A nanobody against a Marsarchaeota pyrimidinone reductase

The surface this nanobody covers is a patchwork of target loops and short helical stretches, with an arginine-rich area, several acidic side chains and a few exposed hydrophobic ones. It belongs to 2,5-diamino-6-(ribosylamino)-4(3H)-pyrimidinone 5'-phosphate reductase from Candidatus Marsarchaeota, and the sequence used may be one domain of that enzyme. Every structure and every verdict on binding here is computed, and none is measured.

Target sequence: MRPYTILNFAMTVDGKIASYTGESSISSELDKRRVHELRASVDAVVVGSNTVLVDDPRLDVRYVEGRDPLKVVVDGSLKIPLNSRLVTLYPGKLIVGCTQKADAGKVRELESRGVRLVRCGVGEHVDLPFFFEKLYELGIRRVLVEGGGELNWHLLVNGLINEVQLTVAPFIVGGKDAITPVEGKGFPYIKDGFKLRLTEVKQIGEEVILHYSVTGR

Starting nanobody: QVQLQESGGGLVQAGGSLRLSCAASGTIFSQHNFGWYRQAPGKEREFVAAIRGNGKTFYADSVKGRFTISRDNAKNTVYLQMNSLKPEDTAVYYCAVLLGDDGDGDPNDYWGQGTQVTVSS

Predicted structure:
């Protein structure tokens, strides 16, 4: 059994989630409220370790009234900094999925601060299907994934995403090195990719919100 | 909380060189993205150079080949080496840490106060 999982991101019209410098001021205040409503509607928010290292996010609910979710980081080699906001502000709500290669001393330090460590896998990468089963065993039923692009790819490849929600913001930023919502190896043919079924289209100001169910490959 | 302090600006003749420094304090991670921007009198702030957490560097066309951005993570300092300076490079130069604000943005995308660079002909 695995949680119902929603992948959410905002992108420019040309499919970028950040410019080539890494700047990512894409979302309107209205879209930030929508995202915080999503955070309040789920049991946990999941991000990859690079998102923590680049953005130092809080993953809390501030733009709306609502329940504060658990925070989950997928971090095979346990790169999360001890002074990151997730560790300093929310240690009792933080779950980190790592592998057996994680430094034992760092595991002990994080646990002494109240962080829950879940070891899933023996290699460099978290065993994502197994990790999501562990999240379900912990009582987590609904999950929001907020990136990044490598994590999104691996979750899709493992069939762990049920629904995609995205905002198309009214910008074209370009750049061959700009950052995209789903990274990873990719497929050589579009027909080999993940087929989606459109379930909702909504316009909010100059933004378009799209909902898709994931039907398979 | 992040604070940025630029230094190294000044008056220099065309063809000369300057090295700008941006000392960062507070919670700084080696994967943070940094940029240099500049604003000449009466003009909008424009991009000069960036260095991403993975070490990739990017430059505006107007400075490519003349300017080099680098970072020293041990000192939490970002540098801009400026060679072959032209009068058109005269501006206040700003250092920035660029953090995401995808619904979680704390308004702590941080900019320094700026340092004046003046290139005389």
């Amino acid at each position: 059994m695995r949680p119902y999982t929603i992948l959410n991101f905002a992108m420019t019209v040309d499919g970028k989630i950040a410019s080539y410098t890494g700047e990512s001021s894409i979302s309107s205040e209205l879209d930030k409220r929508r995202v915080h409503e999503l955070r309040a509607s789920v049991d946990a928010v999941v991000v990859g370790s690079n998102t923590v290292l680049v953005d130092d996010p809080r993953l809390d609910v501030r733009y709306v009234e609502g329940r504060d979710p658990l925070k989950v980081v997928v971090d095979g080699s346990l790169k999360i900094p001890l002074n990151s906001r997730l560790v300093t502000l929310y240690p009792g709500k933080l779950i980190v999925g790592c592998t057996q290669k994680a430094d034992a001393g760092k595991v002990r330090e994080l646990e002494s601060r109240g962080v829950r460590l879940v070891r899933c896998g023996v290699g460099e990468h978290v065993d994502l299907p197994f990790f999501f089963e562990k999240l379900y065993e912990l009582g987590i039923r609904r999950v929001l994934v907020e990136g990044g692009g490598e994590l999104n790819w691996h979750l899709l490849v493992n069939g762990l995403i049920n629904e995609v929600q995205l905002t198309v913001a009214p910008f074209i930023v370009g750049g061959k090195d700009a950052i995209t919502p789903v990274e990873g190896k990719g497929f050589p043919y579009i027909k080999d990719g993940f087929k989606l079924r459109l379930t909702e289209v909504k316009q909010i100001g100059e933004e378009v919100i799209l909902h898709y169910s994931v039907t398979g490959r | 909380q992040v604070q940025l302090q630029e230094s190294g600006g000044g008056l220099v003749q065309a063809g000369g060189s300057l090295r700008l420094s941006c000392a960062a304090s507070g919670t700084i991670f080696s994967q943070h993205n940094f940029g240099w921007y500049r604003q000449a009198p009466g003009k909008e702030r424009e991009f000069v150079a960036a260095i991403r957490g993975n070490g990739k560097t990017f430059y505006a066309d107007s400075v490519k080949g003349r300017f080099t951005i680098s970072r020293d993570n041990a000192k939490n300092t970002v540098y801009l080496q400026m060679n072959s300076l032209k009068p058109e490079d005269t501006a206040v130069y700003y250092c920035a840490v660029l953090l995401g604000d995808d619904g979680d943005g704390d308004p702590n995308d941080y900019w320094g106060q700026g340092t004046q660079v003046t290139v005389s002909s």

Residues are numbered sequentially along each chain, not by an antibody scheme. At the start, the binder's CDR1 lies on target L53, V54, P81 and N83. CDR2 and framework F47 cover target Y20 and T21, with CDR2 also reaching D177, while the acidic CDR3 meets target K32, R39, R58, R62 and R85. All mutations are in the binder. Each mutant is built on and compared with the reference, the best design so far.

The first mutant is H32D/N33G, in CDR1. H32 rests against target V54, and N33 grazes target T21, G22 and V54. The pair is strongly disfavored by the calculation, and no reliable pose emerges. A carboxylate near target D55 and D56 could be unwelcome, or glycine could loosen the loop, but the two effects cannot be separated.

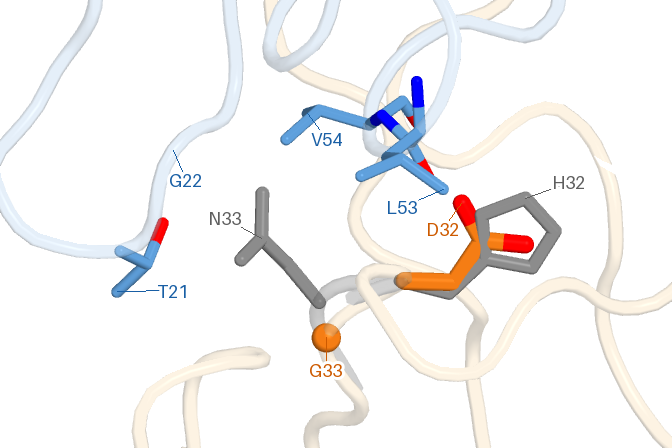
H32D/N33G is laid onto the reference pose near target T21, G22, L53 and V54, with old side chains gray, new ones orange and target residues blue. The close-ups each come from a single predicted structure, whose polar contacts are dashed; only those that persist from model to model count as bonds in the text.

R52H/G105S changes CDR2 and CDR3. R52 hydrogen-bonds to the backbone of target Y20 and D177 and lies against T21, whereas G105 only brushes target R62 and Y63. By the model, this mutant is far less likely to bind. Its placement is uncertain. Histidine probably cannot span both backbone sites as arginine does, though the serine may contribute too.

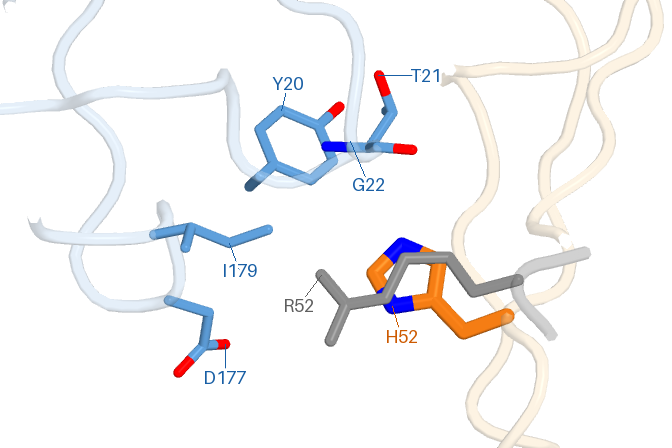
R52H is shown with target Y20, T21, G22, D177 and I179.

G100L adds a side chain in CDR3, where the glycine offers just a backbone hydrogen bond to target D55. The mutation is expected to enhance affinity, and this mutant becomes the reference. Leucine keeps the bond and leans on target V54 and D55. Binder L98 gains contact with target G22, and D101 with S24 and I26, although G103 and D104 each lose a hydrogen bond. Replacing a flexible glycine may steady the loop as well as adding contact.

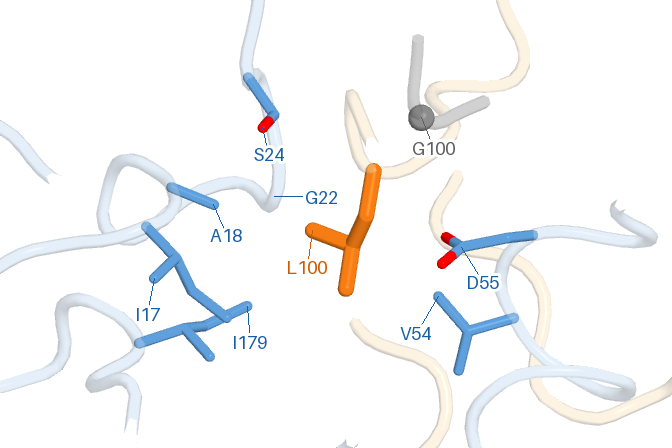
G100L is shown with target I17, A18, G22, S24, V54, D55 and I179.

N108Y replaces a CDR3 asparagine that skims target S24 and S25. The result is far inferior by the score. The tyrosine makes only glancing contact with target R85, while binder F29 leaves target D56 and S84, and L98 leaves G22. The ring may disturb the seating of the loops without finding a site of its own.

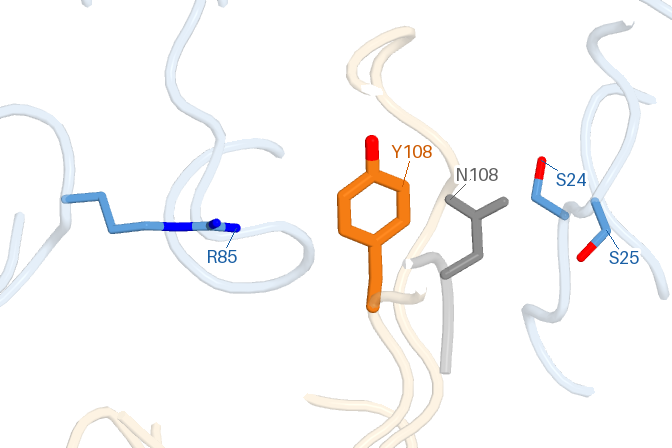
N108Y is shown with target S24, S25 and R85.

In G103E, the starting point is a CDR3 glycine lightly touching target S27, K32, V35 and H36. The calculation disfavors the change. Glutamate hydrogen-bonds to target S27, sits against K32 and V35, and bonds through its backbone to H36 and R62, but it also approaches target D31. That repulsion, along with lost CDR1 packing on target L53 and V54, plausibly outweighs the gains.

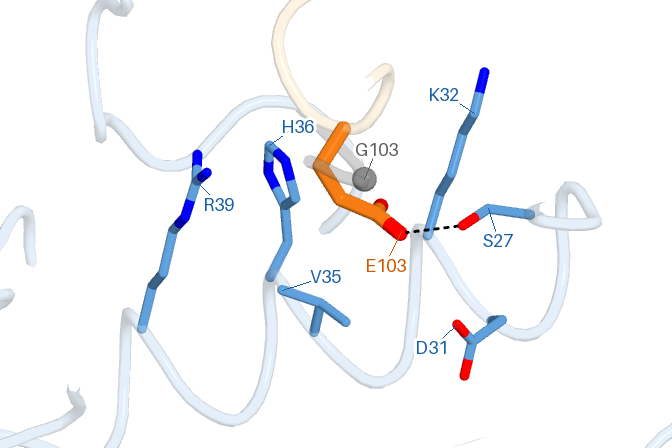
G103E is shown with target S27, D31, K32, V35, H36 and R39.

F58W enlarges the CDR2 ring that lies against target Y20 and D177. It is expected to reduce affinity sharply. Tryptophan touches the same two residues, so the local contacts do not explain the drop. Farther away, binder D101 loses its bonds to the backbone of target I26 and S27, which hints that the larger ring shifts the whole binder.

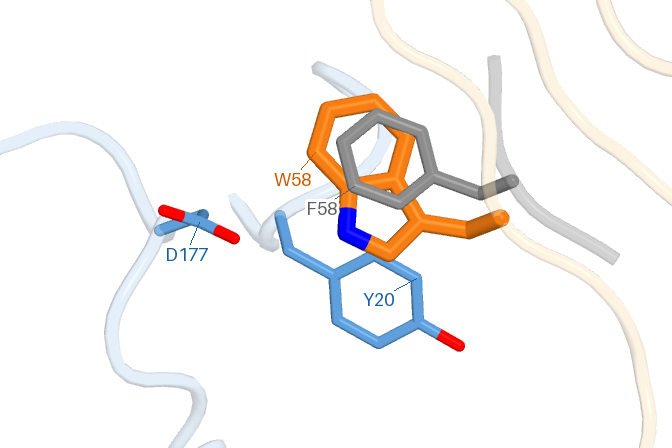
F58W is shown with target Y20 and D177.

L100M/N108L alters two CDR3 positions. L100 contacts target V54 and D55, and N108 is at the fringe of target S24 and S25. The mutant is inferior by the score. Methionine keeps the bond to D55 and extends to target I17, A18, S24 and I179, while L108 finds no lasting partner. Binder L98 comes away from target G22 and E23. Either mutation could be responsible, but touching more residues clearly does not guarantee a better prediction.

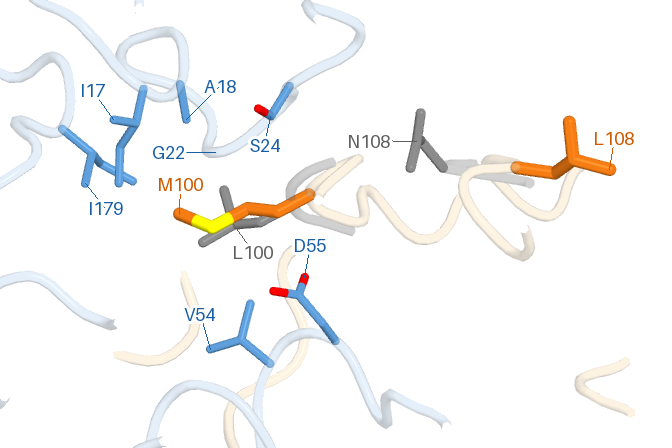
L100M/N108L is shown with target I17, A18, G22, S24, V54, D55 and I179.

D101S shortens a CDR3 aspartate that hydrogen-bonds along target S24, I26 and S27. The model rates this mutant less likely to bind. Serine associates with target D55 instead, and binder D102 picks up the backbone of I26. A carboxylate is a good acceptor for backbone amides and serine hydroxyls, and the small neutral replacement seems unable to hold that loop in the same way.

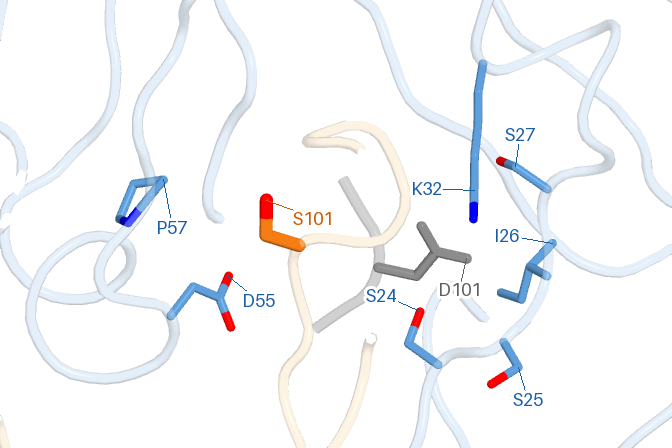
D101S is shown with target S24, S25, I26, S27, K32, D55 and P57.

T27N/A50R pairs a CDR1 position touching target N83 with a CDR2 position touching target T21. The calculation weighs heavily against it and gives no dependable complex. Arginine may be too large for the space that alanine occupies against T21, although this mutant does not isolate it.

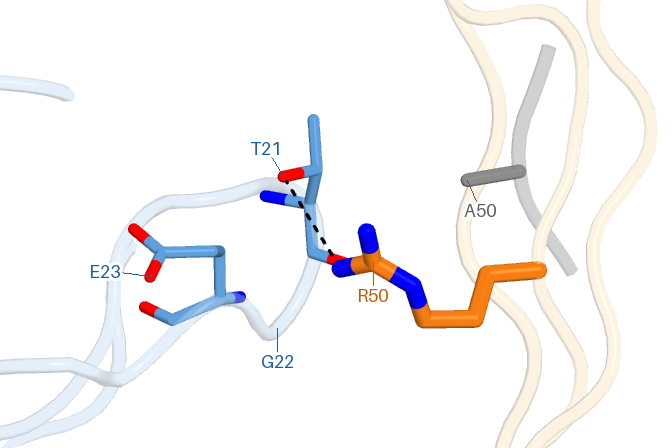
A50R is shown with target T21, G22 and E23.

Next is N33L/D106E. N33 has faint contact with target T21, G22 and V54, while D106 in CDR3 forms salt bridges with target R58, R62 and R85. A large reduction in affinity is expected, and the binder has no well-defined position. Glutamate preserves the charge, so the trouble may be its extra length, the hydrophobic leucine at 33, or both.

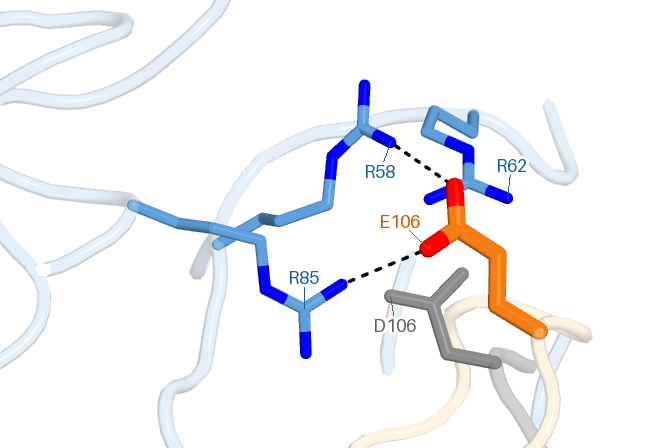
D106E is shown with target R58, R62 and R85.

T27N/D101T revisits the threonine on target N83 and the aspartate bonded to target S24, I26 and S27. By the score, it is inferior to the reference. N27 hydrogen-bonds to target D56 and N83, and T101 turns to target D55, much as serine does. The resemblance points to loss of the aspartate as a likely cost. Since a pose survives here with T27N, suspicion for the earlier T27N/A50R result falls more on the arginine.

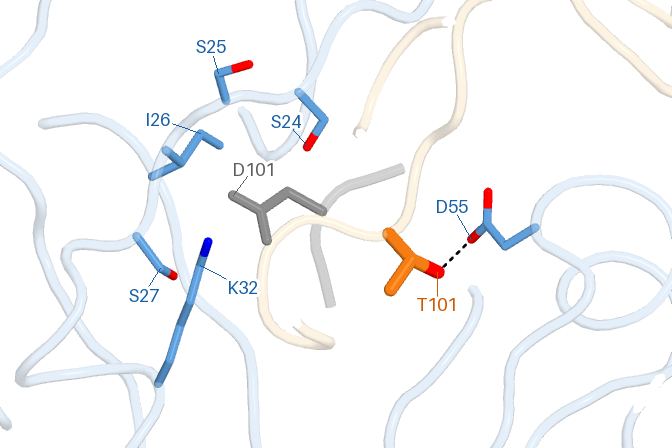
D101T is shown with target S24, S25, I26, S27, K32 and D55.

N33Y/R52N changes the asparagine bordering target T21, G22 and V54, together with the arginine that bonds to the backbone of target Y20 and D177 and now lies along both T21 and I179. Binding is much less likely by the model, which settles on no convincing pose. Crowding at 33 and lost reach at 52 are both plausible causes.

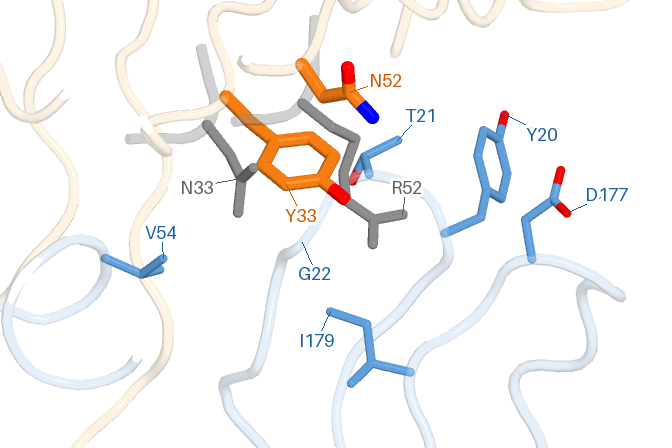
N33Y/R52N is shown with target Y20, T21, G22, V54, D177 and I179.

L99P/D104Y falls within CDR3. L99 brushes target G22, S24, V54 and D55, and D104 makes salt bridges with target R39 and R62 and backbone bonds to H36 and R62. The pair is far inferior by the score and cannot be placed with confidence. Tyrosine removes a charge suited to the target's arginines, and proline restricts the backbone, so either could undo the loop's fit.

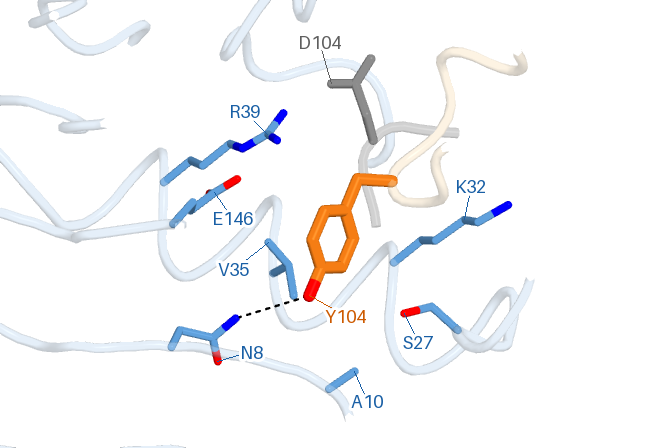
D104Y is shown with target N8, A10, S27, K32, V35, R39 and E146.

R52N is then tested alone, replacing the arginine that spans target Y20, T21, D177 and I179. It is expected to reduce affinity greatly, and again no trustworthy pose results. This mutation is therefore sufficient to upset the predicted complex. As with histidine, the likely shortfall is arginine's combination of length and hydrogen-bond donors.

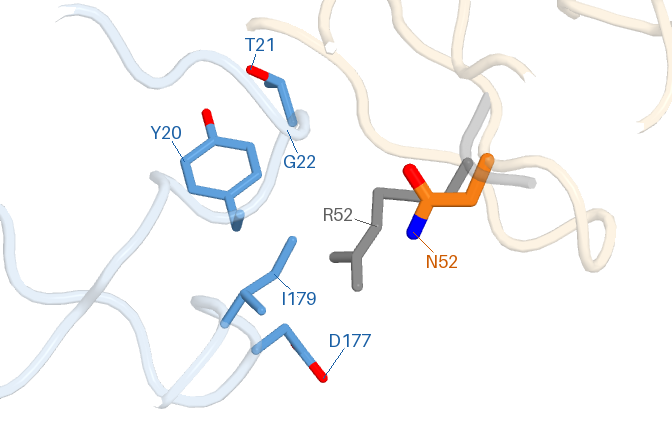
R52N is laid onto the reference pose near target Y20, T21, G22, D177 and I179.

H32R/L98H changes the CDR1 histidine on target V54 and the CDR3 leucine on target T21, G22 and E23. The calculation favors this mutant, and both mutations enter the reference. R32 stays against V54 and adds a hydrogen bond to its backbone, while H98 keeps the leucine's partners. CDR1 also rearranges: binder I28 takes over target L53 and P81 from F29, and N33 settles on target G22. The new bond and more polar side chains beside acidic target residues may help, but neither mutation can be credited alone.

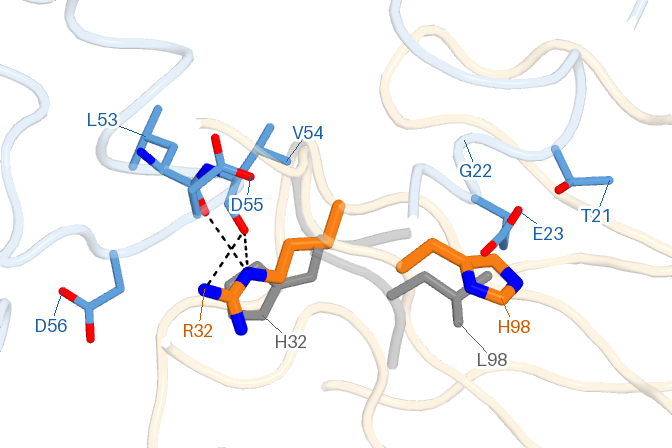
H32R/L98H is shown with target T21, G22, E23, L53, V54, D55 and D56.

D102R/G103Y replaces two CDR3 neighbors. D102 sits near the like charges of target D55 and E146, and G103 scarcely meets target S27, K32, V35 and H36. This mutant is more likely to bind, by the model, and becomes the reference. R102 forms a salt bridge with D55, hydrogen-bonds to target T51 and the E146 backbone, lies against P57, and bonds through its own backbone to R39. Y103 rests on K32 and V35 with a backbone bond to H36. Binder D104 gains contacts with target R58, while D101 lets go of S24 and I26. Turning repulsion into attraction and filling space without adding negative charge probably compensate, in unknown shares.

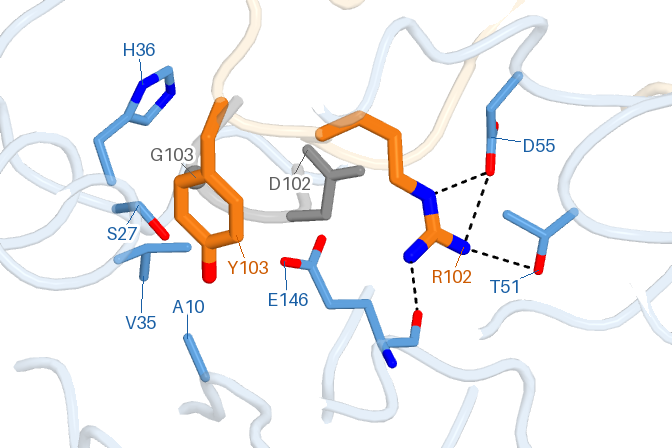
D102R/G103Y is shown with target A10, S27, V35, H36, T51, D55 and E146.

L100Q swaps a leucine whose only steady contact in this reference is its backbone bond to target D55. The score is essentially unchanged, and leucine stays. Glutamine makes the same bond, suggesting that the position does not specifically need a hydrophobic side chain in this setting.

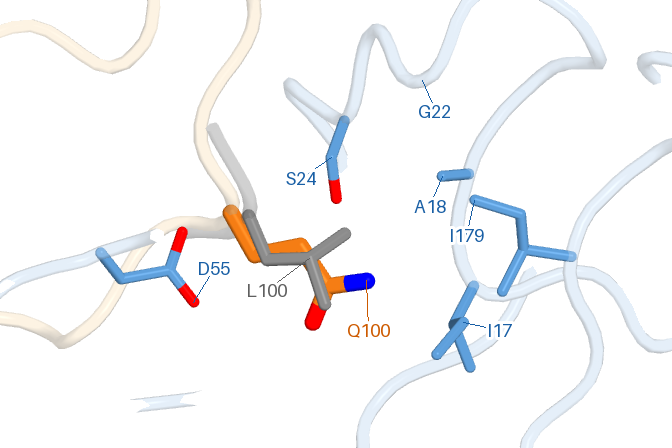
L100Q is shown with target I17, A18, G22, S24, D55 and I179.

H98Y/Y103L changes the histidine on target T21, G22 and E23 and the tyrosine on target K32, V35 and H36. It is disfavored by the calculation. Both replacements keep the same partners, and binder I28 adds contact with target D56, so the contacts leave the decline unexplained.

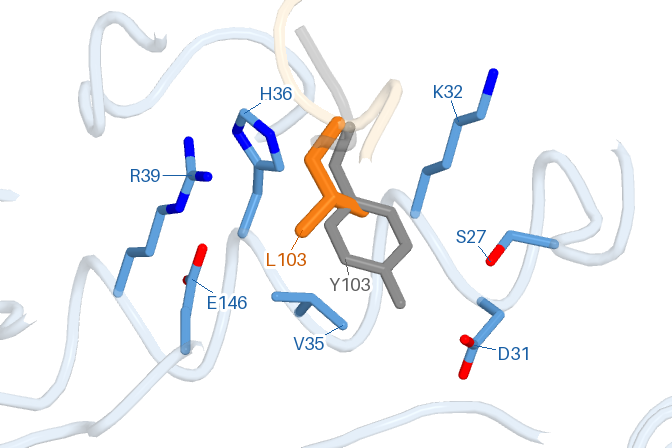
Y103L is shown with target S27, D31, K32, V35, H36, R39 and E146.

The best design overall carries H32R/L98H/G100L/D102R/G103Y. It is far superior to the start by the score, and its interface is predicted with confidence.

Final nanobody: QVQLQESGGGLVQAGGSLRLSCAASGTIFSQRNFGWYRQAPGKEREFVAAIRGNGKTFYADSVKGRFTISRDNAKNTVYLQMNSLKPEDTAVYYCAVHLLDRYDGDPNDYWGQGTQVTVSS

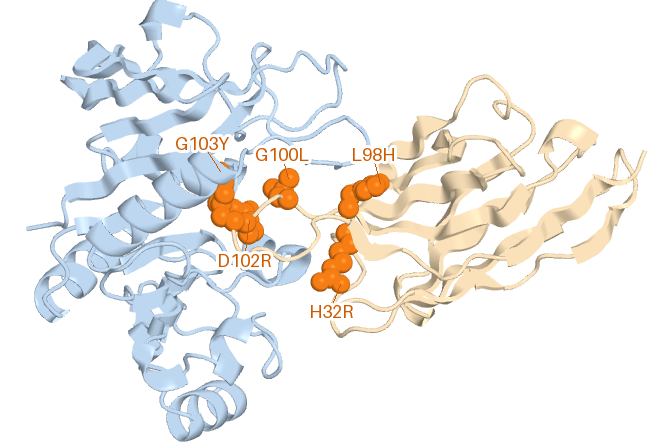
The final complex is shown with the target pale blue, the binder pale orange and the side chains that differ from the start as orange spheres.

The predictions favor a binder that keeps R52 reaching the backbone of target Y20 and D177, supported by F47, a small A50, phenylalanine at 58 and the salt bridge from K56 to target D177. In CDR3 they favor charges matched to their surroundings: aspartates at 104 and 106 for the target's arginines, and arginine at 102 for target D55 and E146, the latter tested together with a tyrosine at 103 against target K32 and V35. Arginine at 32 on target V54 and histidine at 98 on target T21 to E23 are likewise favored as a pair. Position 100 bonds to target D55 through its backbone, with leucine preferred to glycine and glutamine about as good as leucine.

The calculations argue against shortening R52, tryptophan at 58, tyrosine at 108, an acid at 103 near target D31, and serine at 101, where aspartate is retained. Changes at 33, 50, 99, 104 and 106 fare poorly too, but each is seen only alongside another mutation, so those cautions are less certain.